Redesigning an antibody Fv against flagellar protein FliS

The site on FliS from Chloroflexota posed a problem of mixed chemistry. Its largely helical surface placed aliphatic and aromatic side chains beside glutamines, glutamates and an arginine, so a binder had to cover greasy patches while accommodating polar neighbours. All structures and binding effects described here were computational estimates, and none was tested in the laboratory.

Target sequence: MASVTELYQSNAALTASPLVRLLTVYDYALSACRQERLEELGKALRVLRESLDFTYPIAYQLAAIYQWCGELGRKGSFAEAGRLLRELRDAWAMAGRALNASSSVSGEEPYRRPLQRVHAMV

Starting Fv: VH: EVQLLESGGDLIQPGGSLRLSCAASGVTIGGFEMSWVRQAPGKGLEWVSIIFDDDNTFYADSVKGRFTISRDNSKNTLYLQMHSLRAEDTAVYYCARLGFPLSMDVWGKGTTVTVSS VL: DIVMTQSPSFLSASVGDRVTITCRASQGVIFFLAWYQQKPGKAPKLLIQAISTLLSGVPSRFSGSGSGTEFTLTISSLQPEDFATYYCQQSFLWPWTFGQGTKVEIK

Structure prediction before any mutation:
């Protein structure tokens, strides 16, 4: 399977929307968790962490989450890392749909808007 | 052993200024996130401010624009500069070191600030 | 701001009892949930981080659980030295907030 770096740099990733590129890295990380591939999980988490823009306050929490998932992987707790990454992935996807539907909706969890803008690729 | 020791608490009038210090021993504060937390008499805990390893800072709304967190790594010391003090700033002020993940795993003994006419 | 609400605010129990303190967040905090113990006249002490991870030196009678917006601190067999006030705290969104505290007294 191609590395996360190769996937991220591919022509398909470079032409996809910023949100789709982010979700692609999450899906790679989730696949690594299901397959219990520690090195591949570590690579995906590094891509995510290195894309963070720390001018957004939530970036510190996201960095902590990515580090925690790496530690879980090293302890063999891939299912727990996967659950956490799935929750974040779904929050990003939901926020993308909410932006397309209406800017006036207030039911969105407060962290979702900063999450969409906090990664340089998004 | 790892210790954090706050100082600089005093009785001061409203509108006054005060600088708190937190000296660390047995641990370096460089490379760690550091925080201030306060506790008004008979009340619960209130987070005040944090400084990250990259020197970026965040504040509770109640102190924004009046308080400044800083550190001097060569002196292994954290500071809280307080201006425009109000009666509601009366509290014991604790410094704390952050452990992973963003939880305060080492606390000082506290220093008391009283803002009263 | 995320409001952290503890239940009960005050609790009295006998040595050996199982004690449960509940913390509810006004919105999800992921794993950014910690529990602190504070004895009268002392600084707070971190007991549990990341919902359920006990710090080194914390007795195994303490445990944390929960997810989403509901979290629980449990003391499986209360000891006399456990008389204290307990605080939950979220570190997910700024500003960081504590619960109002739960004072535990030993009968």
């Amino acid at each position: 399977m191609a590395s996360v770096t190769e996937l991220y740099q591919s022509n398909a990733a470079l032409t996809a929307s910023p949100l789709v590129r982010l979700l692609t890295v999450y899906d790679y990380a989730l696949s690594a968790c299901r397959q219990e591939r520690l090195e591949e999980l570590g690579k995906a988490l590094r891509v995510l962490r290195e894309s963070l823009d720390f001018t957004y306050p939530i970036a510190y929490q996201l960095a902590a989450i990515y580090q925690w998932c790496g530690e879980l992987g090293r302890k063999g707790s891939f299912a727990e890392a996967g659950r956490l990454l799935r929750e974040l992935r779904d929050a990003w996807a939901m926020a993308g749909r909410a932006l397309n539907a209406s800017s006036s909706v207030s039911g969105e969890e407060p962290y979702r808007r900063p999450l969409q803008r906090v990664h340089a690729m998004v | 052993e790892v210790q954090l020791l706050e100082s600089g608490g005093d009785l001061i009038q409203p509108g006054g200024s005060l600088r708190l210090s937190c000296a660390a021993s047995g641990v370096t504060i460089g490379g760690f996130e550091m925080s201030w937390v306060r506790q008004a008499p008979g009340k619960g805990l209130e987070w005040v401010s944090i400084i990250f390893d990259d020197d970026n800072t965040f504040y509770a709304d109640s102190v924004k624009g009046r308080f400044t967190i800083s550190r001097d790594n060569s002196k292994n010391t954290l500071y809280l500069q307080m201006h425009s003090l109000r009666a509601e700033d009366t509290a014991v002020y604790y410094c704390a070191r952050l452990g992973f993940p963003l939880s305060m795993d080492v606390w000082g003994k506290g220093t008391t600030v009283t803002v009263s006419s | 701001d995320i409001v952290m609400t503890q239940s009960p605010s005050f609790l009295s129990a006998s040595v050996g009892d199982r004690v449960t303190i509940t913390c509810r967040a006004s919105q999800g905090v992921i794993f950014f949930l910690a529990w602190y113990q504070q004895k009268p006249g002392k600084a707070p002490k971190l007991l549990i981080q990341a919902i359920s991870t006990l710090l080194s030196g914390v007795p195994s009678r303490f445990s944390g659980s929960g997810s989403g917006t509901e979290f629980t601190l449990t003391i499986s067999s209360l000891q006399p030295e456990d008389f204290a006030t307990y605080y939950c705290q979220q570190s997910f969104l700024w500003p960081w907030t504590f619960g109002q505290g739960t004072k535990v007294e030993i009968k």

Numbering runs sequentially along each chain. Binder residues are marked VH or VL, and unmarked residues belong to FliS. Each variant was built on, and compared with, the template, meaning the best design up to that point.

1. VL Ala50 to Gly and VL Thr53 to Phe changed two CDR-L2 residues, the first resting on Trp68 and the second grazing it. The result was a large predicted loss, and the template stayed. No reliable pose emerged. Glycine may have loosened the loop, or phenylalanine may have crowded it.

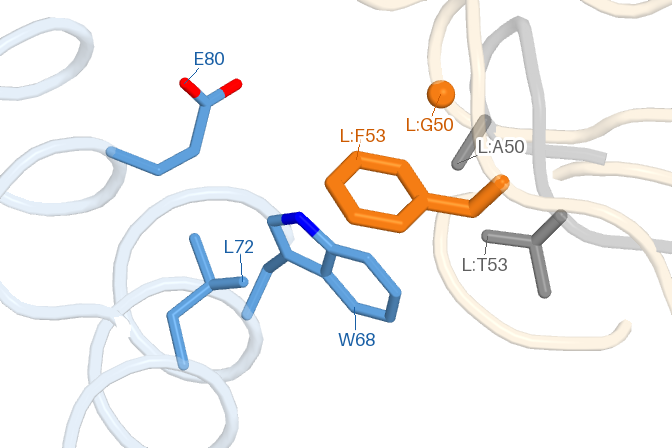
VL Ala50 to Gly and VL Thr53 to Phe near Trp68, Leu72 and Glu80, with old side chains gray, new ones orange and target residues blue. These views use one predicted model apiece and draw its polar contacts as dashes; the discussion ignores those that don't recur across predictions.

2. VH Phe100 to Lys replaced a CDR-H3 ring lying against Ala64, Gln67 and Trp68, while VL Ser52 to Trp replaced a residue with no consistent contact. Predicted binding was improved, and both edits entered the template. The lysine hydrogen-bonded to Gln67 and lay along Trp68 and Glu71, plausibly suiting that acidic edge. The tryptophan reached Glu80 and Arg83. Either edit, or both, could have supplied the gain.

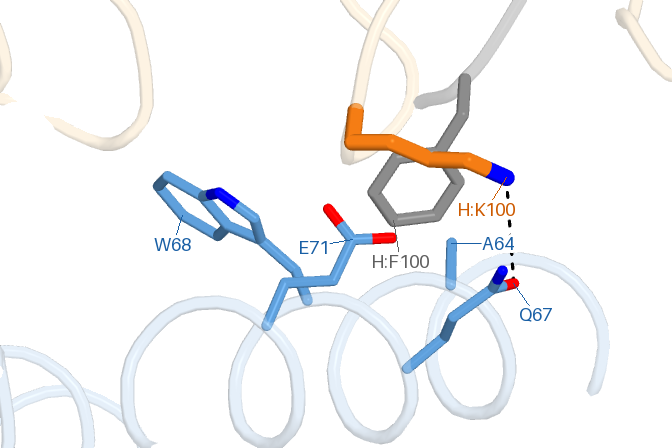
VH Phe100 to Lys beside Ala64, Gln67, Trp68 and Glu71.

3. VH Phe58 to Arg altered a CDR-H2 residue that covered Pro57 and Tyr60. This was a poorer predicted binder and was dropped. Arginine only brushed Tyr60, and VL Trp94 also lost its packing on Pro57. A flexible, charged chain probably covered those two rings less well.

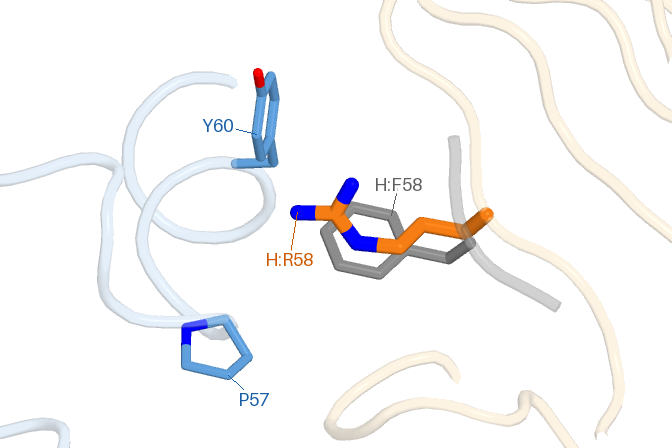
VH Phe58 to Arg beside Pro57 and Tyr60.

4. VL Ala50 to Asn enlarged a residue that touched Trp68. It gave a predicted gain and joined the template. The asparagine contacted Leu84 instead, so its extra reach may have filled space at the interface.

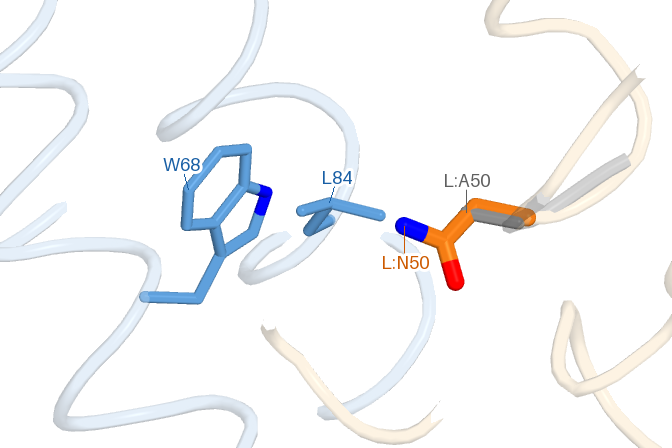
VL Ala50 to Asn with Trp68 and Leu84.

5. VL Thr53 to Ser changed a hydrogen-bond partner of Glu80, and VL Trp94 to Leu changed a CDR-L3 ring against Pro57 and Gln61. Predicted binding was essentially unchanged, so the template stood. Serine barely reached Glu80, leucine kept only Pro57, and VL Phe92 lost its backbone hydrogen bond to Gln61. Those interactions appeared dispensable here.

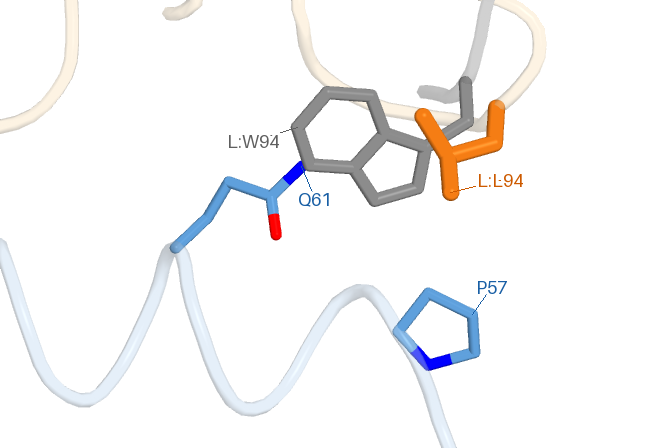
VL Trp94 to Leu beside Pro57 and Gln61.

6. VH Pro101 to Asp and VH Leu102 to Ile altered CDR-H3, where the proline sat on Ala64, Ile65 and Trp68 and the leucine on Gln61 and Ala64. Predicted binding was sharply reduced, and neither edit was kept. The complex could not be modelled with confidence. Burying a carboxylate against nonpolar residues was a likely cost, though the branched isoleucine may also have fitted badly.

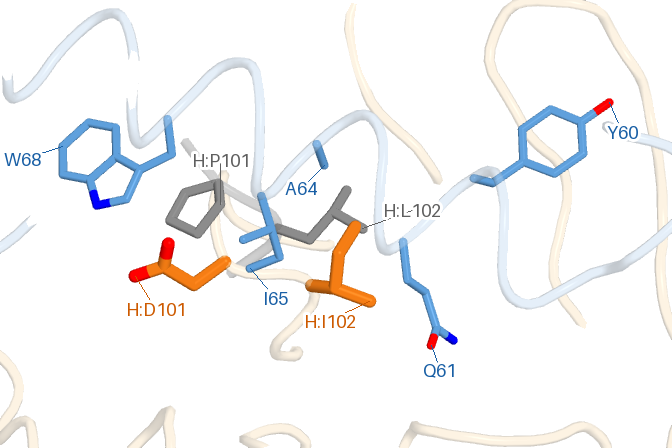
VH Pro101 to Asp and VH Leu102 to Ile near Gln61, Ala64, Ile65 and Trp68.

7. VL Phe92 to Leu was combined with VL Trp94 to Leu. The phenylalanine touched Ile58 and Tyr111 and bonded through its backbone to Gln61, while the tryptophan touched Pro57 and Gln61. Predicted binding held level, and the template remained. The leucines retained Ile58 and Pro57 respectively, suggesting that smaller hydrophobic groups sufficed.

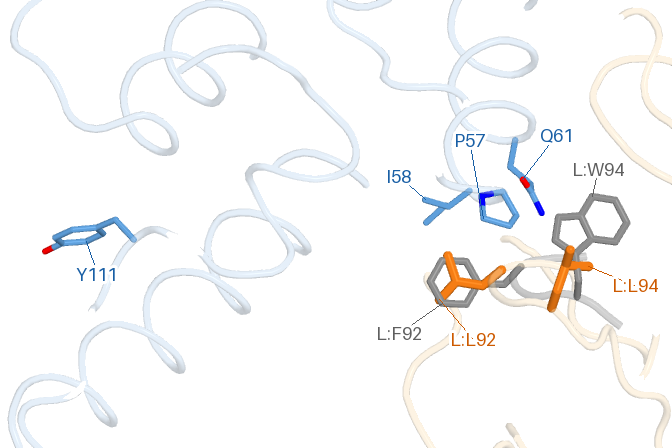
VL Phe92 to Leu and VL Trp94 to Leu with Pro57, Ile58, Gln61 and Tyr111.

8. VH Asn56 to Tyr replaced a residue that touched and hydrogen-bonded to Tyr60, and VL Trp52 to Phe shrank the ring on Arg83. A large predicted loss ruled the pair out. The new tyrosine met Tyr60 without the hydrogen bond, the phenylalanine found no stable partner, and VL Asn50 left Leu84. Both edits may have contributed.

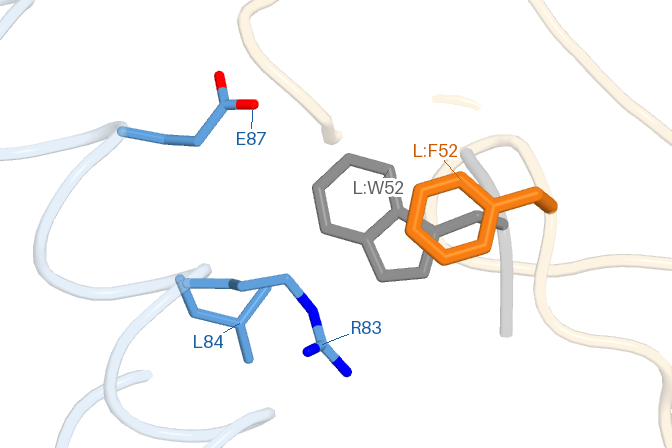
VL Trp52 to Phe near Arg83, Leu84 and Glu87.

9. VL Trp52 to Tyr changed the same ring on Arg83, alongside VL Leu93 to Val, at a position that skimmed Ile58 and Gln61. Predicted binding was reduced, and the template was retained. Tyrosine still touched Arg83 and valine grazed Gln61, but VL Asn50 again lost Leu84. The larger indole may have seated CDR-L2 better, although an effect of the valine could not be excluded.

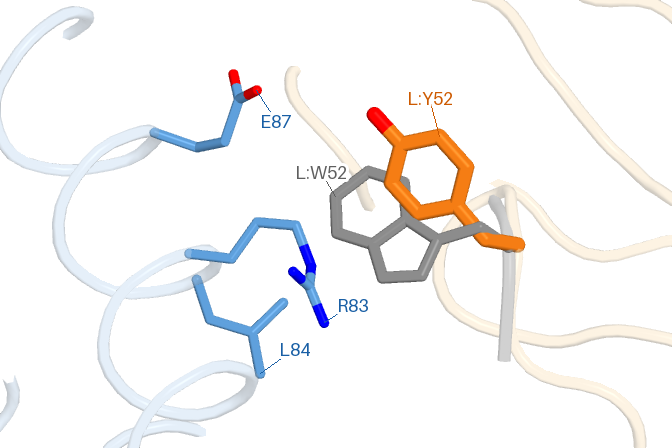
VL Trp52 to Tyr near Arg83, Leu84 and Glu87.

10. VH Phe58 to Trp and VL Phe32 to Tyr enlarged two rings, one on Pro57 and Tyr60, the other in CDR-L1 on Gln61 and Ile65. This much poorer predicted binder was discarded. The tryptophan kept only Pro57, while the tyrosine held its contacts and added a hydrogen bond to the Gln61 backbone. Losing Tyr60 or burying a hydroxyl may have hurt, but the contacts hardly explained so large a drop.

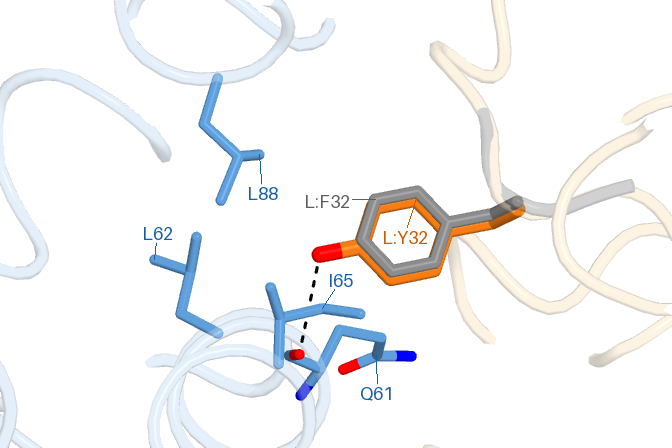
VL Phe32 to Tyr among Gln61, Leu62, Ile65 and Leu88.

11. VL Trp94 to Asn put a small amide in place of the ring against Pro57 and Gln61. There was no appreciable predicted gain or loss, and the template stayed. Asparagine scarcely touched Pro57, and the hydrogen bonds from VL Thr53 and the VL Phe92 backbone disappeared. Together with the leucine variants, this suggested a permissive position.

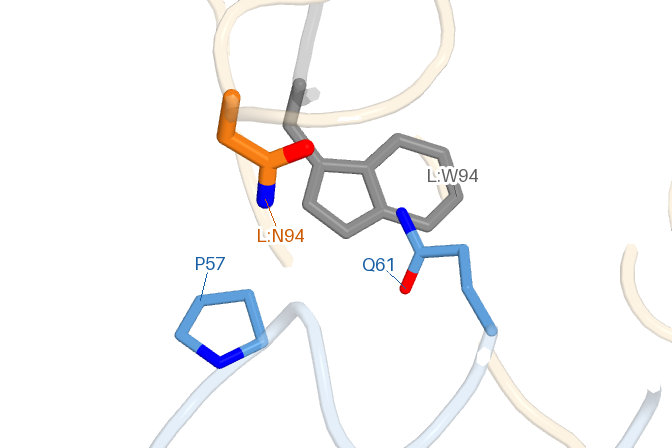
VL Trp94 to Asn beside Pro57 and Gln61.

12. VL Phe92 to Thr changed the residue that lay on Ile58 and Tyr111 and made a backbone bond to Gln61. Predicted binding was greatly reduced, so phenylalanine remained. No dependable pose was found. Since leucine had been tolerated in variant 7, threonine was probably too short or polar, or its branching disturbed the loop.

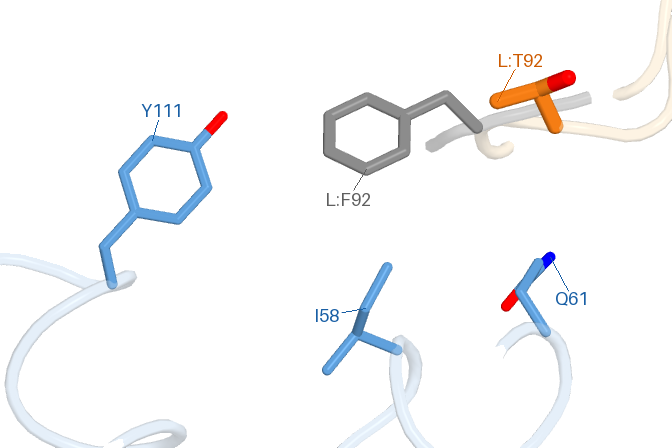
VL Phe92 to Thr near Ile58, Gln61 and Tyr111.

13. VH Asn56 to Asp altered a hydrogen-bond partner of Tyr60, and VL Phe31 to Ile altered a residue against Ile65, Leu84, Glu87 and Leu88. Predicted binding was about the same, leaving the template in place. Both replacements preserved those contacts, though VL Ile30 lost Glu87. A short hydrogen-bonding group and a nonaromatic hydrophobe apparently served equally well.

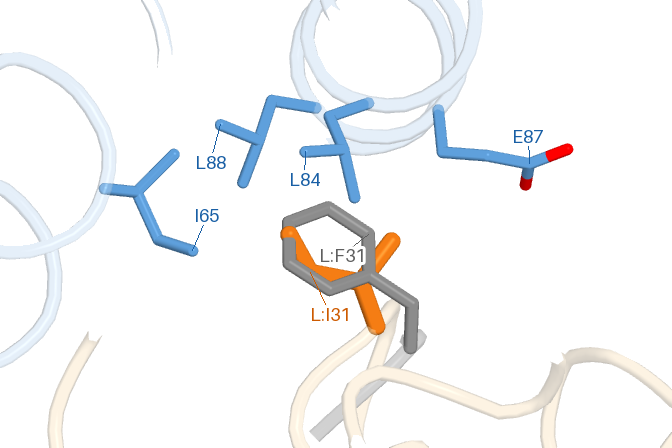
VL Phe31 to Ile among Ile65, Leu84, Glu87 and Leu88.

14. VH Pro101 to Ile replaced the proline on Ala64, Ile65 and Trp68, and VL Phe92 to Leu replaced the residue contacting Ile58, Gln61 and Tyr111. The pair brought a predicted loss and was not adopted. Leucine kept all those contacts, whereas isoleucine lost Ala64, and a new hydrogen bond from VL Trp52 to Glu80 did not compensate. Given variant 7, losing proline's compact, rigid ring was the likelier cause.

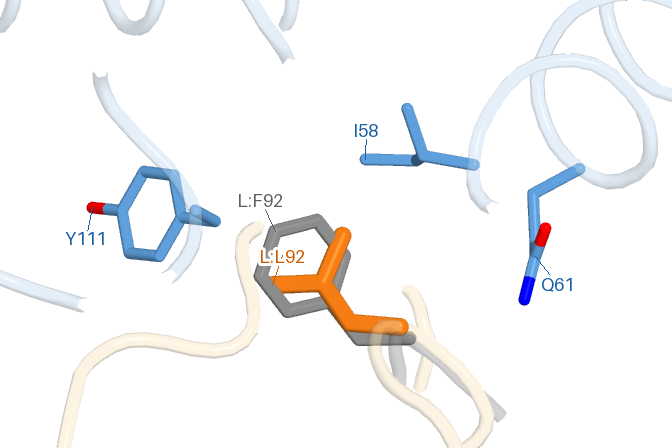
VL Phe92 to Leu near Ile58, Gln61 and Tyr111.

15. VL Trp52 to Ser restored the starting residue in place of the indole on Arg83. It was a poorer predicted binder, so tryptophan stayed. Serine made only marginal contact with Arg83. This single edit showed that the tryptophan contributed in the model, probably by laying a broad face against the arginine.

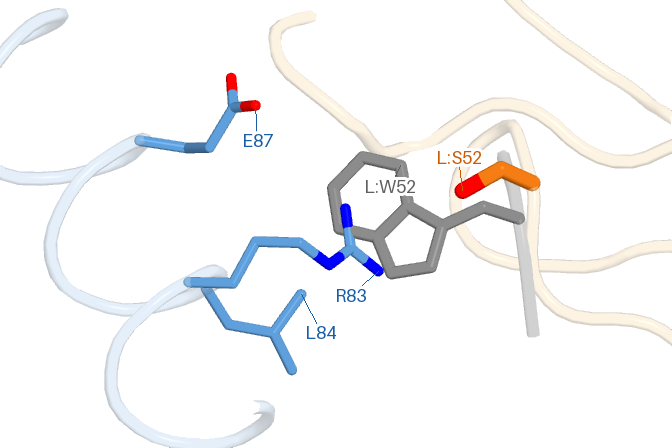
VL Trp52 to Ser near Arg83, Leu84 and Glu87.

16. VL Thr53 to Ser changed the hydrogen-bond partner of Glu80, and VL Ser91 to Trp enlarged a CDR-L3 residue whose backbone bonded to Gln61. Predicted binding was improved, and this became the template. Both bonds survived, the new indole settled against Gln61 and Ile65, and VL Trp52 gained contact with Glu80. The added packing at VL 91 was the likelier source, though that edit was never tried alone.

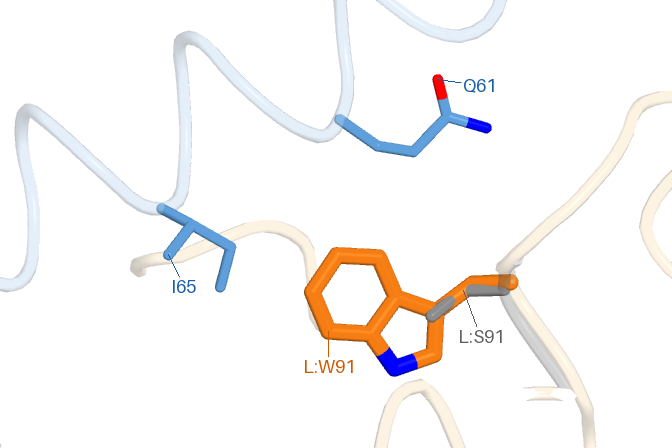
VL Ser91 to Trp beside Gln61 and Ile65.

Variant 16 was the best design overall, a far better predicted binder than the start, with a confidently modelled interface. It carried VH Phe100 to Lys, VL Ala50 to Asn, VL Ser52 to Trp, VL Thr53 to Ser and VL Ser91 to Trp.

Final Fv: VH: EVQLLESGGDLIQPGGSLRLSCAASGVTIGGFEMSWVRQAPGKGLEWVSIIFDDDNTFYADSVKGRFTISRDNSKNTLYLQMHSLRAEDTAVYYCARLGKPLSMDVWGKGTTVTVSS VL: DIVMTQSPSFLSASVGDRVTITCRASQGVIFFLAWYQQKPGKAPKLLIQNIWSLLSGVPSRFSGSGSGTEFTLTISSLQPEDFATYYCQQWFLWPWTFGQGTKVEIK

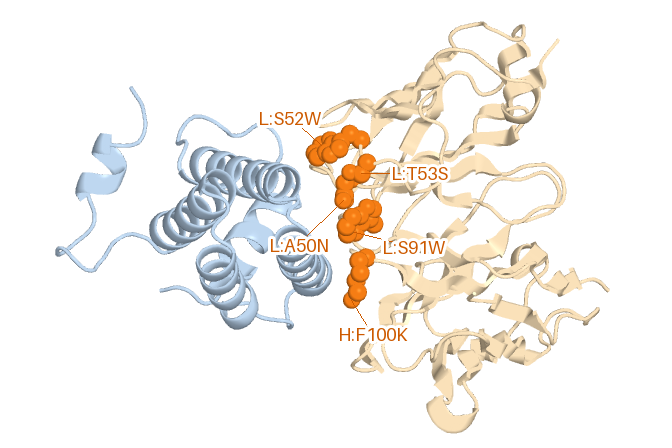
The final complex, with FliS pale blue, the Fv pale orange and side chains that differ from the start as orange spheres.

The predictions favored close, mostly nonpolar coverage of the FliS surface from Pro57 to Trp68. That meant phenylalanine at VH 58 over Pro57 and Tyr60, proline at VH 101 against Ala64, Ile65 and Trp68, and phenylalanine or leucine at VL 92 against Ile58. Toward Arg83 and Leu84, they favored tryptophan at VL 52 and asparagine at VL 50. Tryptophan at VL 91 and lysine at VH 100 also appeared suitable, on evidence from paired edits. VL 94 was permissive, VL 31 accepted isoleucine, and VH 56 accepted either asparagine or aspartate beside Tyr60.

The clearest things to avoid were arginine at VH 58, threonine at VL 92 and serine at VL 52. Paired edits also argued against replacing VH Pro101, using smaller rings at VL 52, enlarging both VH Phe58 and VL Phe32, or combining glycine at VL 50 with phenylalanine at VL 53.